A surface built from β-strands poses a chemical problem for a helical binder: its side chains must fit a sheet of aliphatic and aromatic groups while also accommodating the polar and charged residues among and around them. The target here, a DUF3078 domain-containing protein, presents such a site to a 66-residue minibinder.

Target sequence: MKKLLLLLALSIGTFTINAQTKEELKAQKAEKQAEADKFQAEANALQAQIDALPGWRTGAFGTIGGSYSEFSNWYTQDAPNNSSANLGFTVNGFANLKQEKFFWRNAANINLAWVKLDDKDDPTDSDKFREAQDVFNISSLYGRNISKTFAVSGLAEYRTTILNNFNDPGYLDLGVGATWNPTKNLFVVIHPLNYNFVFSKDDTIFDSSLGAKIVADYTAQIGAISFKSNFSTFQSYKSGDLSNFTWINSFSYTLWNKIGVGFDFGLRSNKQEALNFATSEYNNLTETEQLLTPAPTFGNIDNKLQTYYVFGLSYNL

Starting binder: SERRRRVEEMMEKMKKGFFSASAYLLQKLKDNGSSDEDIKAIALVLAAIYVIFLLFAEDVLEEADQ

The predicted pose of the binder on its target:
Amino acid sequence: MKKLLLLLALSIGTFTINAQTKEELKAQKAEKQAEADKFQAEANALQAQIDALPGWRTGAFGTIGGSYSEFSNWYTQDAPNNSSANLGFTVNGFANLKQEKFFWRNAANINLAWVKLDDKDDPTDSDKFREAQDVFNISSLYGRNISKTFAVSGLAEYRTTILNNFNDPGYLDLGVGATWNPTKNLFVVIHPLNYNFVFSKDDTIFDSSLGAKIVADYTAQIGAISFKSNFSTFQSYKSGDLSNFTWINSFSYTLWNKIGVGFDFGLRSNKQEALNFATSEYNNLTETEQLLTPAPTFGNIDNKLQTYYVFGLSYNL
Amino acid sequence: SERRRRVEEMMEKMKKGFFSASAYLLQKLKDNGSSDEDIKAIALVLAAIYVIFLLFAEDVLEEADQ
């Protein structure tokens, strides 16, 4: 009897001690966490002051995504031995100088993607990755401040493919005007005097022109999510058929350090590119099919929105 | 200052290079059959860019004095 009661008393006491210790440690941790949060808020405020100072700010960010599947002897399918893969990535680098009297912003952006479909039972099938996306863009913007939120500015922006058909098409925008900086997170370039050079082997479709250039660039931290958006448009004074826009958006959630989960998407409209594609398809028709099909023109083509997305691992350097 | 003088020499070389490149580009476009209207528009844009470059050069020279 006494030994059993002692064992029971020790068991109850041990359980009670462990329960009280755990609750005391949880309370102490919560109190320390509240202090850590307060100091983090103070550090964030100091970081905002640092960010407002003159100097260079550089970085790079992007997303790498892909998928792979392989089937062996899947006999209920038309291609029982097959594989498919796709790979895409974006790279965005910047080097931005901010001074009291002026700013100088430089950026480079890459978007590449490939797709491979392989029927392992078909010896005539290509086992090579095919290009699905190929874009390189580089820009440089200088502005001389004329007020707290306005600058007179000049912009050079170049866009090309880099894997194949370099500079075909290639686009160079050179322009001047104003840049509006209403907040640290937003700038808007408004250049009513911009020449859009278009470089291509096919000069019957692609044409250069004078027009207006508008670029909007926005960054935000939405809780744990980093958001970056760039909208760029050229509006031709010669013809609306020579106008274009590109809108690129990046979301990133940091898992740890400089790595996270990313989602990038882009929208583009360029009727010259659409006509060039439609003309290439028309030229691939047989002579009989061409007689039955109207030749593509700016007036009769459907300029569908060009889109992409990449979901995968993000980085922020 | 020696630093300012070096930067000034670089800016002068860039000005001469921009002018030479602009002249070459305009002549090349004319030789390739670009219209007079297009050539005038490009010349206007290049002139405006040159004015912006002069502002950039002034700012860089002022930084070199500090």

Every structure and binding outcome described here is predicted by computation, and none has been measured.

In the starting model, the binder's second helix lies across the strands, running from target Y195 and F197 past V176 to Y142 and R144. The first helix contributes L25, which rests against target F197. Each design makes one or two swaps in the running best, initially the starting binder, and is compared with it.

The first design combines L46F and A64V, and predicted affinity is essentially unchanged. In helix 2, binder L46 only grazes target L174, whereas phenylalanine lies against both L174 and F197. Position 64 makes no lasting contact with either side chain. The added packing brings no evident benefit, and neither swap is kept.

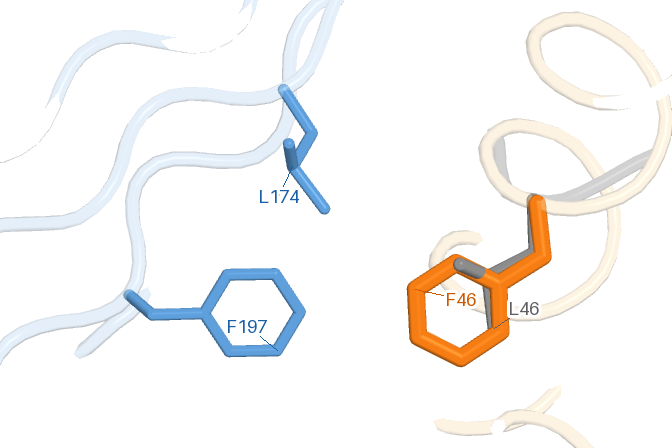
L46F beside target L174 and F197, with the old side chain in gray, the new one in orange and target residues in blue. Here and below, any dashes link polar atoms that lie close in one sampled model; some don't hold up in repeat predictions, and the text doesn't count them.

With I52L, predicted affinity falls. Binder I52 sits against target Y142, S153 and V176, while the leucine variant cannot be placed on the target reliably. Since the two side chains are isomers, the position of the branch probably matters more than size or hydrophobicity. Isoleucine stays.

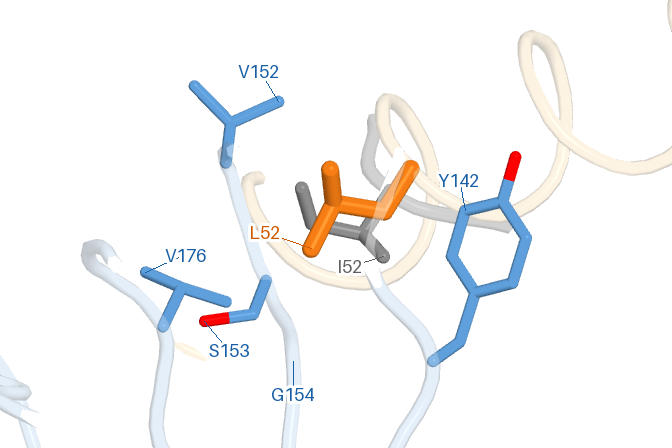
I52L among target Y142, V152, S153, G154 and V176.

The swap A48V lowers predicted affinity sharply. The methyl group of binder A48 meets target V176, and with valine there is no dependable bound arrangement to inspect. A likely explanation is that the helix passes too close to the sheet here to admit two more methyl groups. Alanine is retained.

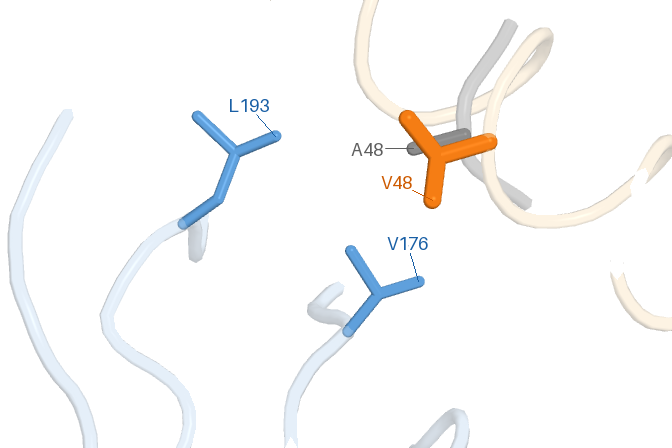
A48V with target V176 and L193.

Next comes E63L, and predicted affinity rises sharply. Near the end of helix 2, binder E63 only brushes target Q99 and F102, while leucine settles against Q99. An uncharged side chain may suit this partly nonpolar neighborhood better than a carboxylate, which is costly to withdraw from water. This design becomes the running best.

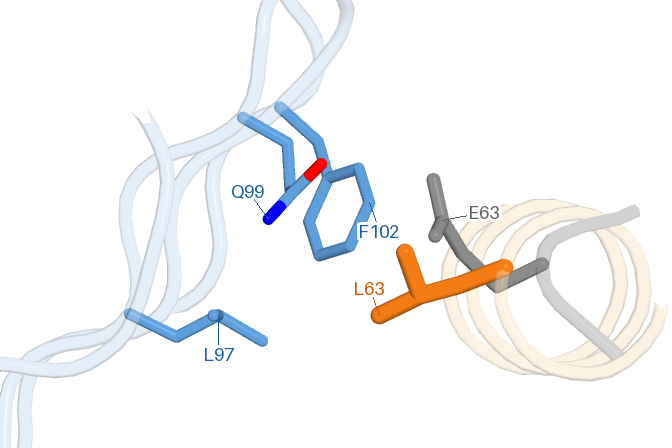
E63L near target L97, Q99 and F102.

At the same position, L63A decreases predicted affinity. Alanine loses the contact with target Q99 and finds no other. Because alanine is also uncharged, the comparison suggests that leucine contributes through its reach, beyond simply removing a charge. L63 is carried forward.

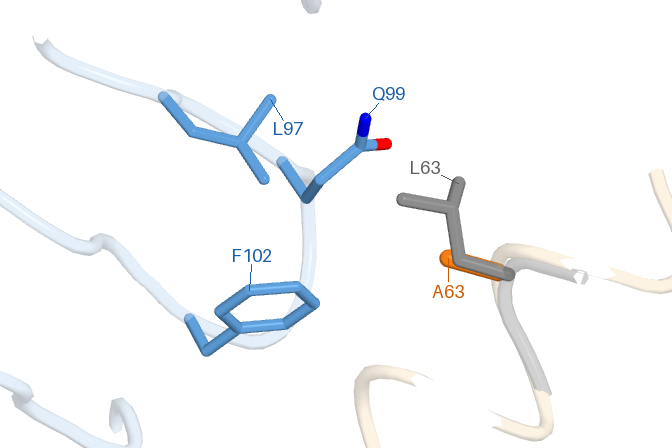
L63A near target L97, Q99 and F102.

When N32K and V60M are made together, predicted affinity increases. Neither original residue touches the target consistently. Now binder K32, in helix 1, lies against target loop residue D203, and M60, in helix 2, reaches target L97 and F102. Binder L25 also gains contact with target L172 and F199, and binder L29 with F197, although binder F56 loses a backbone hydrogen bond to target Y142. Lysine plausibly suits the acidic loop and methionine the nonpolar patch, but their contributions cannot be separated. Both enter the running best.

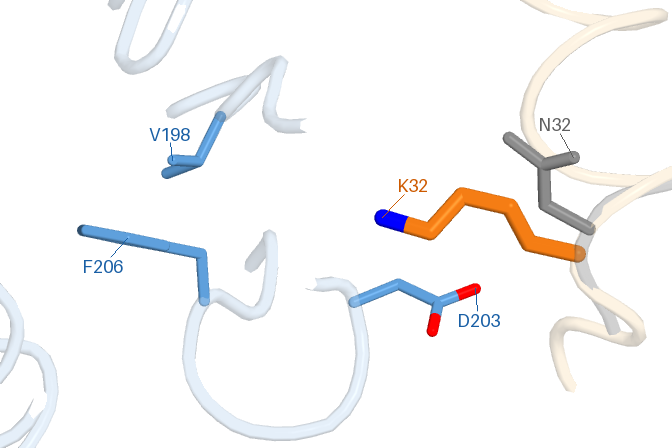
N32K with target V198, D203 and F206, with the old binder superimposed on the new pose.

The design carrying I42A raises predicted affinity. Binder I42 lies against the rings of target Y195 and F197, and alanine keeps the same partners, so the contacts alone do not explain the gain. A smaller side chain may let helix 2 sit more comfortably over the rings. A42 joins the running best.

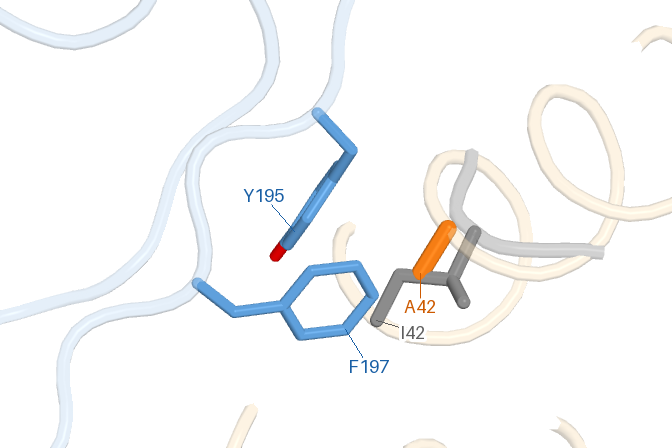
I42A against target Y195 and F197.

Pairing V7T with E37D leaves predicted affinity about the same. Neither binder position, 7 in helix 1 or 37 in helix 2, holds a contact with the target before or after. A salt bridge that binder K32 makes with target D207 in the running best disappears, at no evident cost. The pair is set aside.

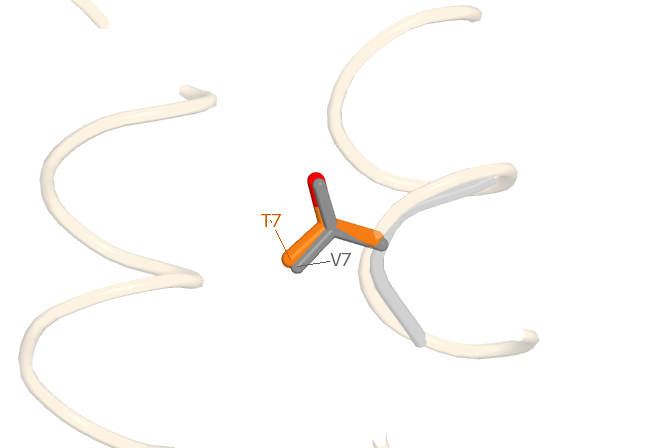
V7T, with no target residue near enough to be drawn.

With D38S and L55Y, predicted affinity holds steady. Early in helix 2, binder position 38 trades a salt bridge with target K238 for a hydrogen bond to Y195. Farther along, tyrosine at 55 preserves leucine's packing and backbone hydrogen bond with target Y142 but loses contact with R144. These changes may be minor or may cancel, and the running best stands.

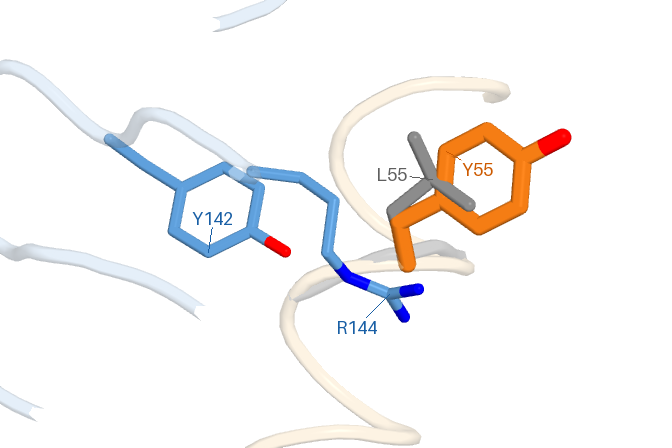
L55Y beside target Y142 and R144.

The swap L29W makes little difference to predicted affinity. Binder L29, in helix 1, touches target Y195 and F197. Tryptophan leaves Y195, spreads over F197, V198, F199 and S208, and hydrogen bonds to S208. Meanwhile binder K32 loses its hydrogen bond to the backbone of target F206 and its salt bridge with D207. The gains may be offset by the losses, and leucine stays.

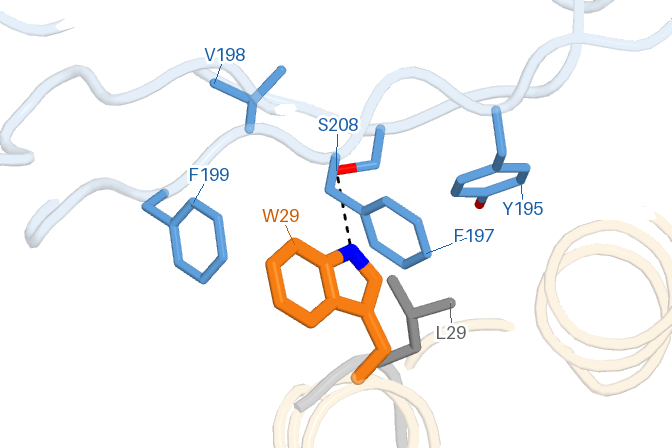
L29W among target Y195, F197, V198, F199 and S208.

For L55R, predicted affinity is about level. Arginine still lies against target Y142 and R144, but it gives up the backbone hydrogen bond to Y142 and brings a positive charge close to R144. Binder E58 loses its salt bridge with R144, and binder I52 its contact with target S153. These changes look unfavorable and do not explain the neutral result. The swap is not adopted.

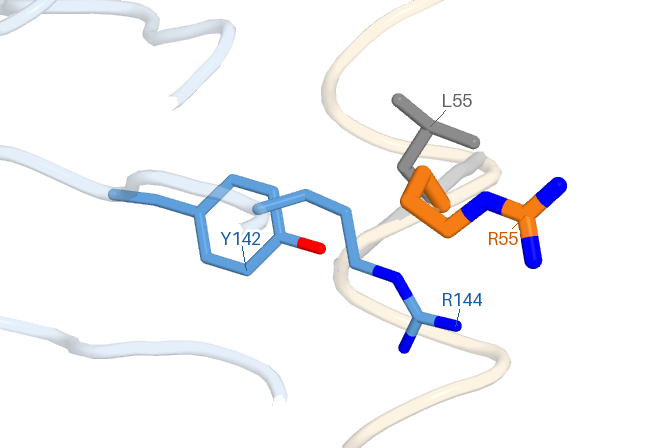
L55R beside target Y142 and R144.

Combining K32Q with I49T produces no appreciable change in predicted affinity. Binder Q32 stays against target D203 and hydrogen bonds to it, while lysine's links to F206 and D207 are lost. In the middle of helix 2, the smaller, more polar threonine only skims target L174, G175 and V176, where isoleucine makes firm contact. Binder A41 also parts from target Y195. The pair is tolerated, for reasons the contacts leave unclear, but is not kept.

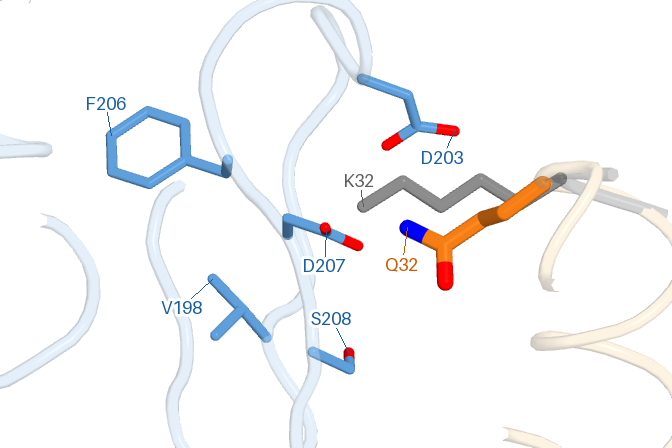
K32Q with target V198, D203, F206, D207 and S208.

With D59I, predicted affinity falls steeply. Binder D59 forms a hydrogen bond with target Y142 and a salt bridge with R144, besides touching F102. Isoleucine still meets F102 and R144 but can make neither polar interaction. Binder L55 also loses its hold on Y142, and binder I52 on target V176. The carboxylate therefore seems to anchor this stretch of helix, and aspartate remains.

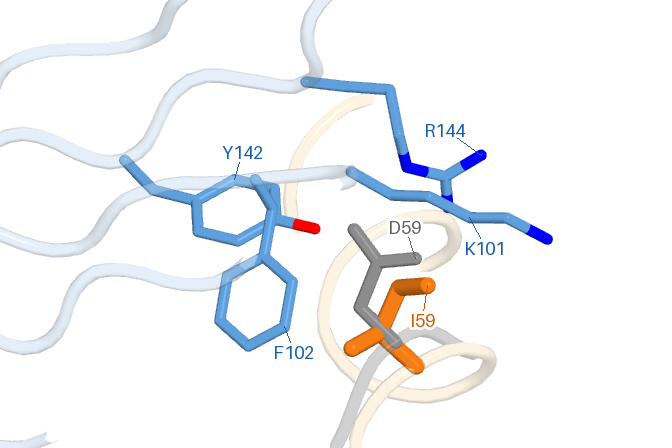
D59I among target K101, F102, Y142 and R144.

The L55K design leaves predicted affinity roughly where it stands. Lysine keeps the packing and backbone hydrogen bond with target Y142 and loses contact with R144. Leucine, tyrosine, arginine and lysine all offer hydrocarbon surface to Y142, which may be why they perform alike. Leucine is retained.

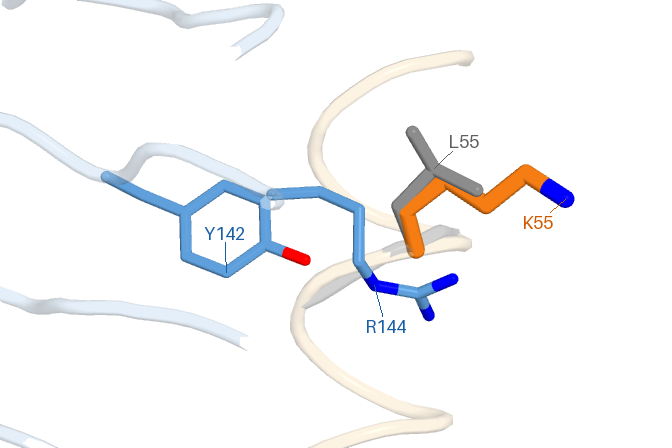
L55K beside target Y142 and R144.

On making A42K, predicted affinity decreases. Lysine keeps alanine's contacts with target Y195 and F197 and even adds a hydrogen bond to Y195. Since both isoleucine and lysine fare worse than alanine, bulk is the likely common problem, perhaps compounded for lysine by partial burial of its charge. Alanine stays.

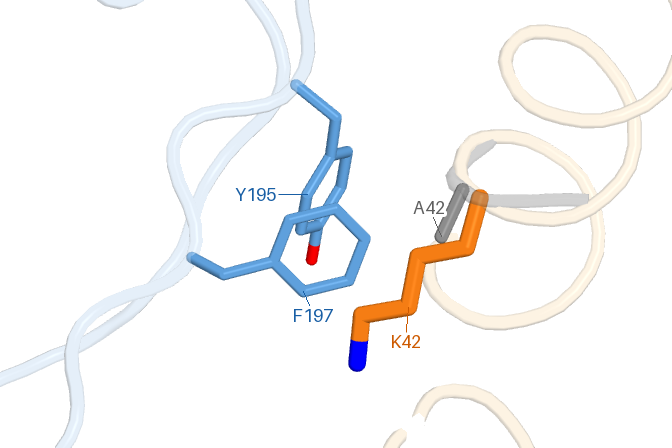
A42K against target Y195 and F197.

The best design overall carries N32K, I42A, V60M and E63L. Its predicted affinity is far higher than that of the starting binder, and its interface is modelled with confidence.

Final binder: SERRRRVEEMMEKMKKGFFSASAYLLQKLKDKGSSDEDIKAAALVLAAIYVIFLLFAEDMLELADQ

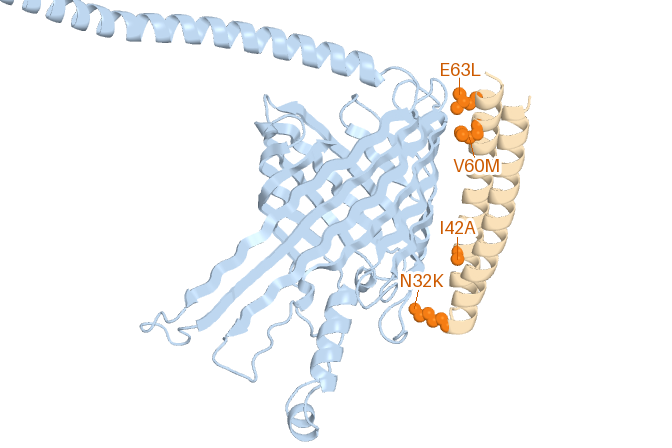
The final complex, with the target in pale blue, the binder in pale orange and the side chains that differ from the start as orange spheres.

For this target, the predictions favor a helix with a closely fitted nonpolar face. Binder A41, A42, L44, V45, A48, I49, I52 and F56 cover the strands, supported by L25 and L29 from the first helix. Among the residues compared, alanine is preferred at 42 and 48, isoleucine at 52, and leucine at 63, where it reaches target Q99. Position 59 favors aspartate, paired with target Y142 and R144, and K32 and M60 are favored as a pair. Position 55 accepts varied large side chains, while added aromatic bulk at 29 or 46 shows no clear advantage. The swaps to avoid, on these predictions, are larger residues at 42 or 48, altered branching at 52, shortening or a return to glutamate at 63, and a nonpolar replacement for the carboxylate at 59.